The target is a putative Plasmodium vivax Vir protein from Plasmodium ovale, possibly a single domain of it.

Target sequence: MATPGNVHSDTNKCELPSKKYYNDFDNTTETTKFVSNCNTNEKLLSKYPAIKEYCLKFAANIENLKNKVESNNMEKECTYRKHWMHHNVISTVKGNISINFIMFLYKIWNDILENHKIFNINECKTNVTLVSVDDFLKWKKMRDYMDNYKKLECIFQKKEECEEYCNEACNDD

Starting minibinder: SDEELEEEFKAAFKELAEKINAAYENGKISDPEYDRKVEEASRYMQELQKDFNPEPARAFFRLSRKILKEIE

The two are predicted to dock like this:
Amino acid sequence: MATPGNVHSDTNKCELPSKKYYNDFDNTTETTKFVSNCNTNEKLLSKYPAIKEYCLKFAANIENLKNKVESNNMEKECTYRKHWMHHNVISTVKGNISINFIMFLYKIWNDILENHKIFNINECKTNVTLVSVDDFLKWKKMRDYMDNYKKLECIFQKKEECEEYCNEACNDD
Amino acid sequence: SDEELEEEFKAAFKELAEKINAAYENGKISDPEYDRKVEEASRYMQELQKDFNPEPARAFFRLSRKILKEIE
Repeated sequence: MATPGNVHSDTNKCELPSKKYYNDFDNTTETTKFVSNCNTNEKLLSKYPAIKEYCLKFAANIENLKNKVESNNMEKECTYRKHWMHHNVISTVKGNISINFIMFLYKIWNDILENHKIFNINECKTNVTLVSVDDFLKWKKMRDYMDNYKKLECIFQKKEECEEYCNEACNDD
Repeated sequence: SDEELEEEFKAAFKELAEKINAAYENGKISDPEYDRKVEEASRYMQELQKDFNPEPARAFFRLSRKILKEIE
């Protein structure tokens, strides 16, 4: 509850699938090459330093999509990045101004994909969503739950069998 | 159709937000002007997120044209 991880997951080998995505995004490094992308709105970001810091990490995670183009997981890769980005903006900036920051970050998203010639992937479309903040958070929770269900079931049923089951689930398709 | 109008609204809002940000970055509008324009535009998104209706969307298109003229 006090930590972002579910139940201090670093002491539990059964990391939730959605948590792995969000942790990977949070731990992204080598972000300095994206300063020019973020500086297209330097005056705005200077008013909101928490978003300024986040912009570099976001851009790095979007560029990493170039390494995922050949995978069968592009829908997940893009959806989790959208959920991660919306959650971080909404958590950081109160009010309707958050919509404007989301649009700015989507512009960066599109610019980076264009530079790497990653076009025309429907799952990675960055259109504005006409879903309220509350409904978006419900959708994120539903997607996280759907991907986490087997490990959550293991955790709730038995502690000892959970460790064996979680290892097998982590090795399954 | 309402679905076409909704997509048109999403595209228009994206364009307006980008243009307001560019105008602010280029020094064409002041901090208070930026705050007012963003708040004005964002009220339409907030309303339409609750329940999409053609009349607020058309009012937004009128506002967008006005703002784009002001920051050209």

Nothing here was tested in a lab: the structures and all effects on binding are model predictions.

## Round 1: Y24E/D31E/S42Q

The binder's Tyr24, on helix 1, lies against the target's Lys43, Leu44 and Lys47. On helix 2, Asp31 grazes Lys47 and Ser42 touches the target's Asn96.

Predicted affinity falls sharply, and the starting design remains the template. The model cannot place the variant reliably. Losing the aromatic ring is a plausible cause, but the substitutions cannot be separated.

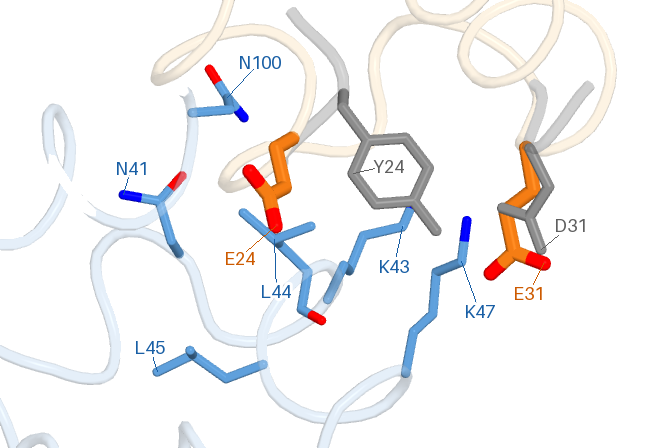
Y24E and D31E overlaid on the earlier pose near Lys43, Leu44 and Lys47, with old side chains gray, new ones orange and target residues blue. Each close-up shows one of several predicted models, with close polar atoms joined by dashes; the description keeps to bonds found in a majority of the models.

## Round 2: K14M

Lys14, on the binder's first helix, rests against the target's Met103.

Computed binding goes up, and K14M enters the template. Methionine keeps that contact and also reaches the target's Tyr106 and Lys107. A flexible, uncharged chain probably suits this partly greasy patch better than a positive charge near another lysine.

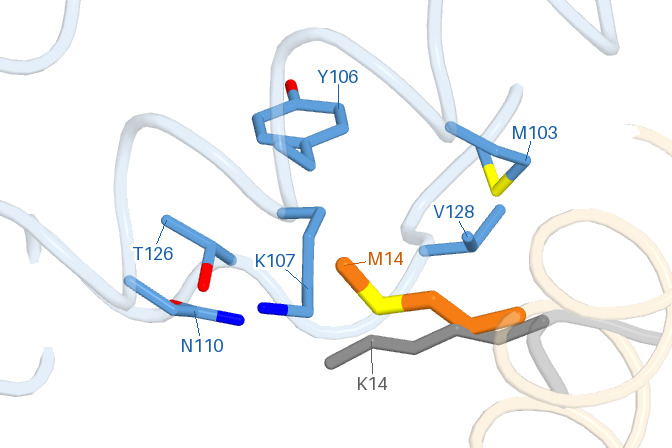
K14M beside the target's Met103, Tyr106 and Lys107.

## Round 3: A17L

One turn along, the binder's small Ala17 also touches the target's Met103.

The variant underperforms in silico and is dropped. Leucine adds contact with the target's Asn100, but the binder's Asn21 loses Asn41 and its Met45 loses Leu130. In this template, the extra bulk may shift how the helices sit.

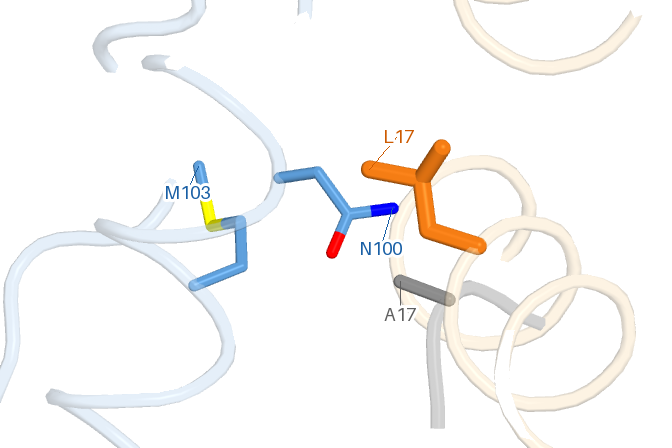
A17L with the target's Asn100 and Met103.

## Round 4: M14Q/D31E/Q49E

The binder's Met14 covers Met103, Tyr106 and Lys107, and its Asp31 now forms a salt bridge with Lys47. Gln49, on helix 2, lies along the target's Leu130 and Val131, hydrogen-bonding to the Leu130 backbone.

Together these are predicted to weaken binding, so none is kept. Glu31 preserves the salt bridge, but Gln14 retreats to Met103, and Glu49 gives up the hydrogen bond and sits near the target's Asp135. Lost packing and repulsion between acids could both contribute.

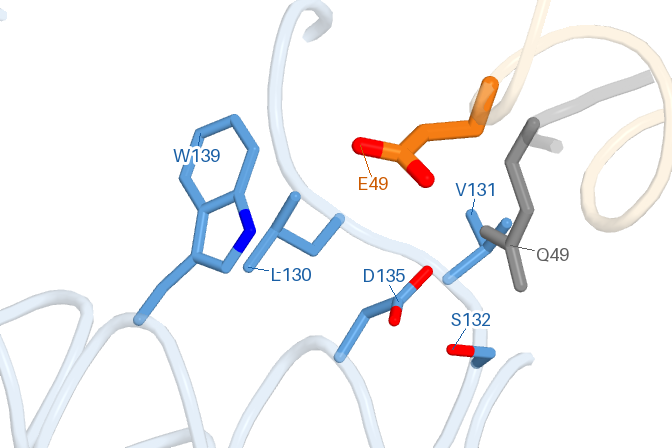
Q49E near the target's Leu130, Val131 and Asp135.

## Round 5: M45L

Met45, on the binder's second helix, touches Leu130 in a target loop.

Predicted affinity is essentially unchanged, and the template keeps methionine. Leucine meets the target's Ile99 and Val128 instead, while the binder's Glu6, Phe9 and Lys10 take over Leu130. With a few contacts lost elsewhere, this looks like an even trade.

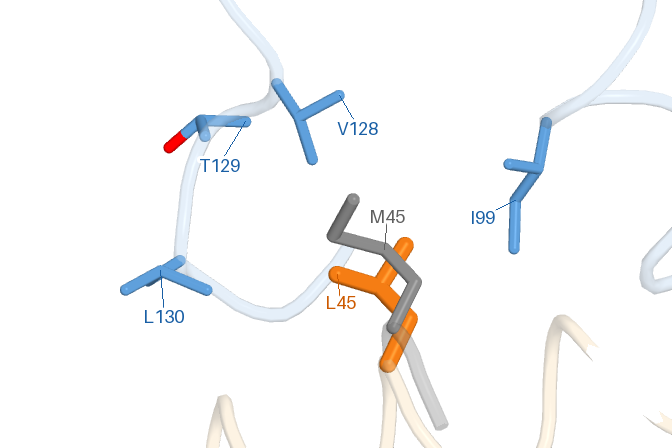
M45L among the target's Ile99, Val128 and Leu130.

## Round 6: K10I/Y24W

On helix 1, the binder's Lys10 touches the target's Val128. Its Tyr24 sits against Lys43 and Leu44, with hydrogen bonds to the Lys43 backbone and to Lys47.

Computed binding drops steeply, and the pair is discarded. No dependable pose emerges. Tryptophan may be too large for the site, though the isoleucine could equally be responsible.

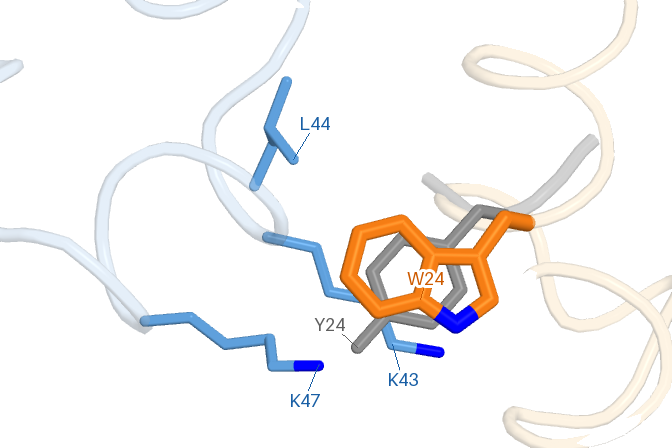
Y24W beside the target's Lys43, Leu44 and Lys47.

## Round 7: K10R/E18K/M45R

The binder's Lys10, Glu18 and Met45 touch the target's Val128, Lys107 and Leu130, respectively.

This variant badly underperforms in silico, leaving the template as it was. Arg10 moves to the target's Asn127 and Thr129, and Arg45 hydrogen-bonds to the backbone of that loop. Lys18 has no stable partner, and the binder's Met14 loses Tyr106 and Lys107. Reversing a charge near Lys107 and putting another among hydrophobic residues may cost more than the new bonds repay.

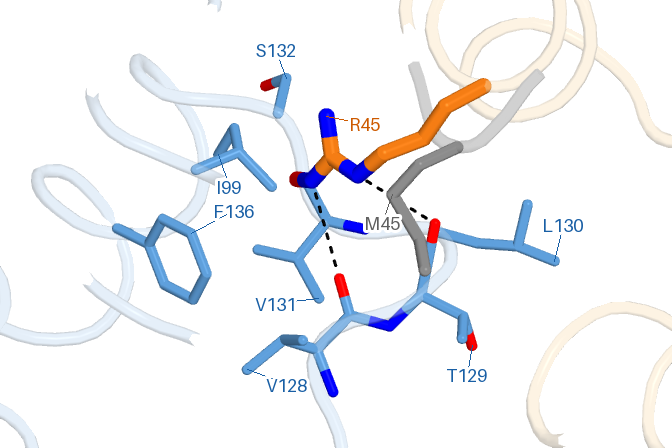
M45R with the target's Ile99 and the loop around Val128, Thr129 and Val131.

## Round 8: N21T

Asn21, on the binder's first helix, touches the target's Asn41 and hydrogen-bonds to Asn100.

Predicted affinity falls a long way, so asparagine stays. Threonine keeps the hydrogen bond but misses Asn41, and the binder's Met14 and Ala17 lose packing. A short, branched side chain may seat the helix less well. The Asn41 contact alone cannot explain the drop, since it also vanished harmlessly in round 5.

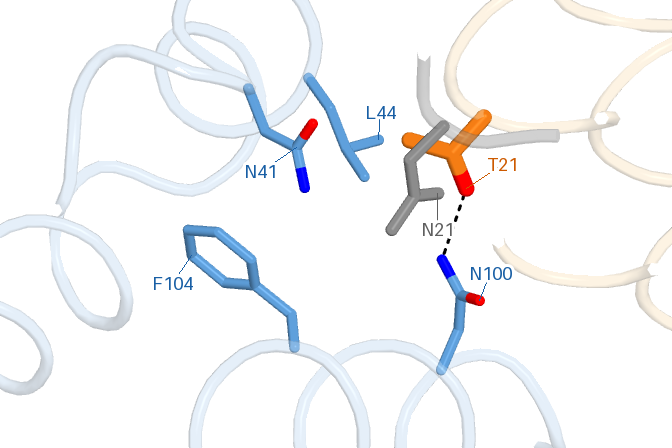
N21T near the target's Asn41 and Asn100.

## Round 9: D31Q

The binder's Asp31 makes the salt bridge to the target's Lys47.

The substitution is predicted to weaken binding greatly and is not adopted. Glutamine still touches Lys47 and hydrogen-bonds to it, but has no charge to pair with it. Since nothing else was substituted, the negative charge probably matters here.

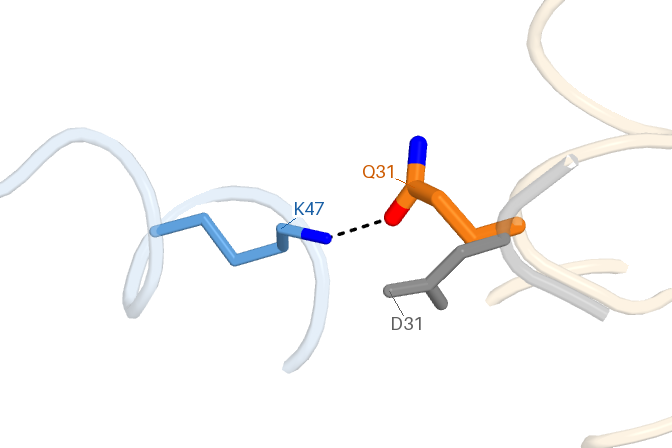
D31Q facing the target's Lys47.

## Round 10: M14R/Y24F/E39D

The binder's Met14 spans Met103, Tyr106 and Lys107, while its Tyr24 contacts Lys43, Leu44 and Lys47. Glu39, on helix 2, hydrogen-bonds to the target's Asn96.

Computed binding goes down, and the template stands. Arg14 keeps Met103 but swaps its other partners for the target's Thr126 backbone. Phe24 still packs but makes none of tyrosine's hydrogen bonds, and the shorter Asp39 hardly reaches Asn96. Any of these losses could be responsible.

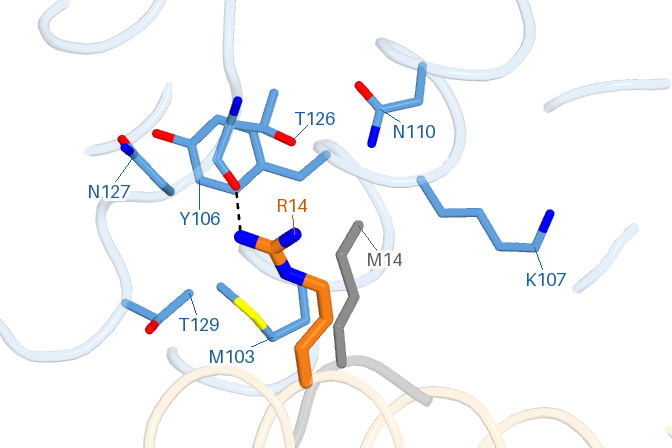
M14R with the target's Met103, Tyr106, Lys107 and Thr126.

## Round 11: Y34H/M45L

Tyr34, on the binder's second helix, lies against the target's Leu44 and Ile97 and hydrogen-bonds to Asn100. The binder's Met45 touches Leu130.

Predicted affinity rises, and both substitutions join the template. Leu45 meets Ile99 and Val128 as before, while His34 retains only Leu44. M45L alone was neutral, which points to the histidine, by itself or in partnership. Its reduced contacts do not explain the gain, though a smaller ring might fit more comfortably.

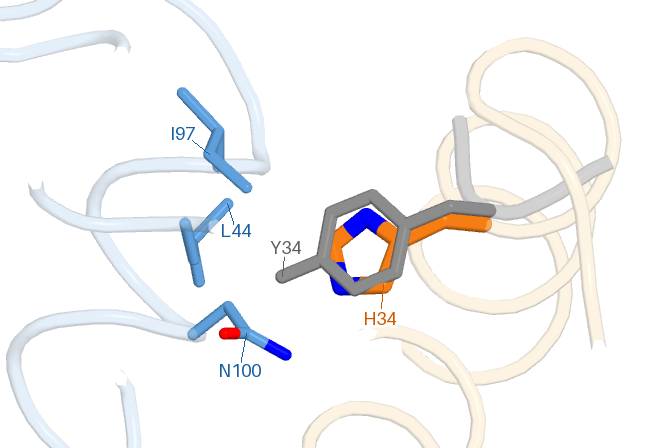
Y34H beside the target's Leu44, Ile97 and Asn100.

## Round 12: Y24D/G27D

The binder's Tyr24 rests on the target's Lys43 and Leu44. Gly27, in the loop after helix 1, just brushes Lys43.

The pair underperforms by a wide margin in silico and is set aside. The model finds no convincing placement. As in round 1, an acid replaces the ring, suggesting that nearby lysines are not enough to make up for lost packing. Removing glycine could also strain the loop.

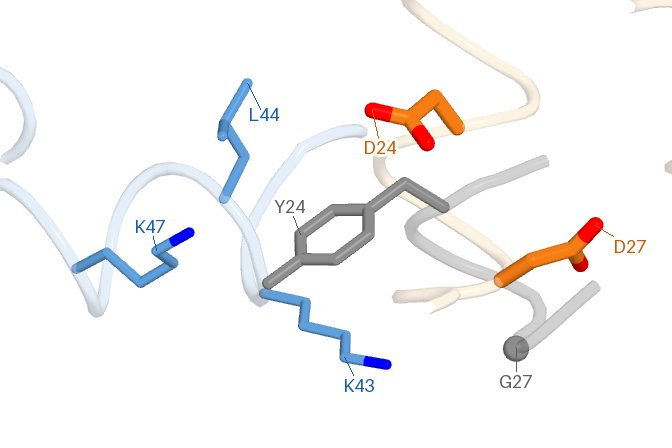
Y24D and G27D overlaid on the earlier pose near the target's Lys43, Leu44 and Lys47.

## Round 13: E25R/L45F

The binder's Glu25 nestles against the target from Thr40 to Lys43, hydrogen-bonding to the backbone of Glu42, Lys43 and Leu44. Its Leu45 touches Ile99 and Val128.

Computed binding plunges, and neither substitution survives. The pose is too uncertain to read. Glutamate probably accepts bonds from backbone NH groups at the start of a target helix, which arginine cannot do. Phenylalanine may also crowd its site.

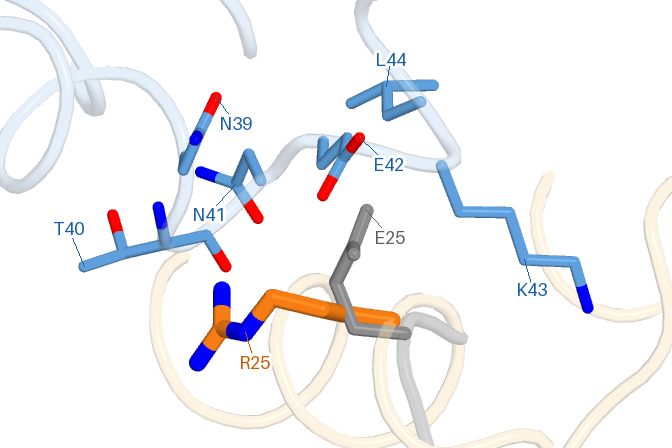
E25R overlaid on the earlier pose along the target's Thr40 to Leu44.

## Round 14: A17L/Q46L/L63F

The binder's Ala17 touches Met103, and its Gln46, on helix 2, hydrogen-bonds to Asn96. Leu63, on helix 3, has no lasting contact with the target.

This combination outperforms in silico and becomes the template. Leu17 stays on Met103, Leu46 moves onto the target's Ile99, and Phe63 remains off the interface. Added hydrophobic packing is a reasonable explanation, but no substitution can claim the credit. A17L alone lowered predicted affinity earlier, so either its surroundings now suit it or the others outweigh it.

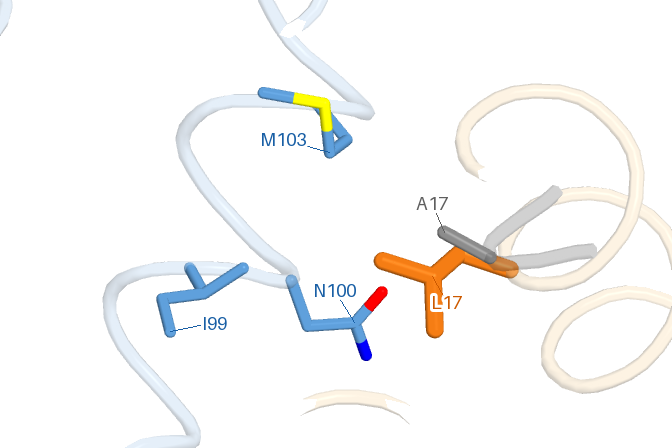
A17L with the target's Ile99, Asn100 and Met103.

## Round 15: F13L/E25K/H34Y

Phe13, on the binder's first helix, sits among the target's Ile99, Met103 and Val128. The binder's Glu25 holds the backbone from Glu42 to Leu44, and its His34 touches Leu44.

These substitutions are predicted to weaken binding severely, and the template is retained. There is no trustworthy pose. A positive charge at position 25 again accompanies a steep drop, though shrinking Phe13 and restoring Tyr34 may contribute.

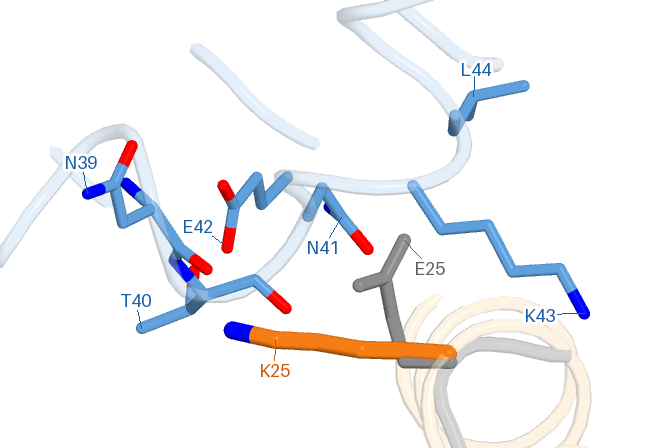
E25K overlaid on the earlier pose along the target's Thr40 to Leu44.

## What the predictions favor

The best design comes from round 14 and carries K14M/A17L/Y34H/M45L/Q46L/L63F. Its predicted affinity is far above the starting design's, and its interface is modelled with confidence.

Final sequence: SDEELEEEFKAAFMELLEKINAAYENGKISDPEHDRKVEEASRYLLELQKDFNPEPARAFFRFSRKILKEIE

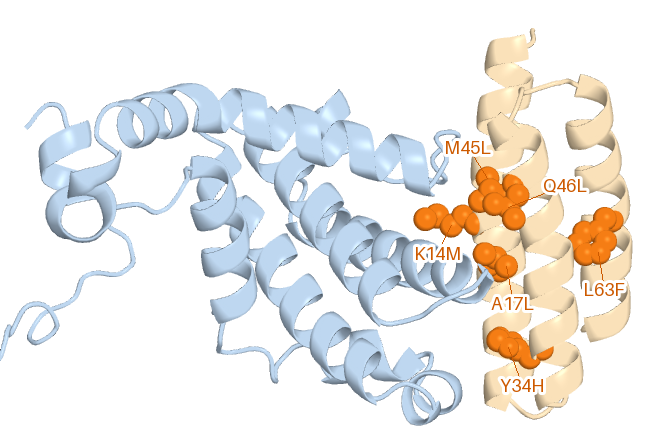
The final complex, with the target pale blue, the binder pale orange and side chains that differ from the start as orange spheres.

The predictions favor hydrophobic side chains over the target's Ile99, Met103, Tyr106 and Val128, supplied by the binder's Phe13, Met14, Leu17, Leu45 and Leu46. Methionine at 14 is the one gain shown in isolation, while Leu17 and Leu46 helped, if at all, as part of a group. The target's Leu130 is covered by the binder's Glu6, Phe9, Lys10, Gln49 and Phe52.

The polar contacts appear more exacting. Single substitutions support asparagine at binder position 21, facing Asn41 and Asn100, and a negative charge at 31, facing Lys47. Combined substitutions suggest keeping Tyr24 against Lys43 and Leu44, Glu25 on the neighboring backbone, and histidine at 34.

The changes to avoid, judging from combinations alone, are replacing Tyr24, especially with an acid, placing positive charge at 18, 25 or 45, and putting an acid at 49 near the target's Asp135.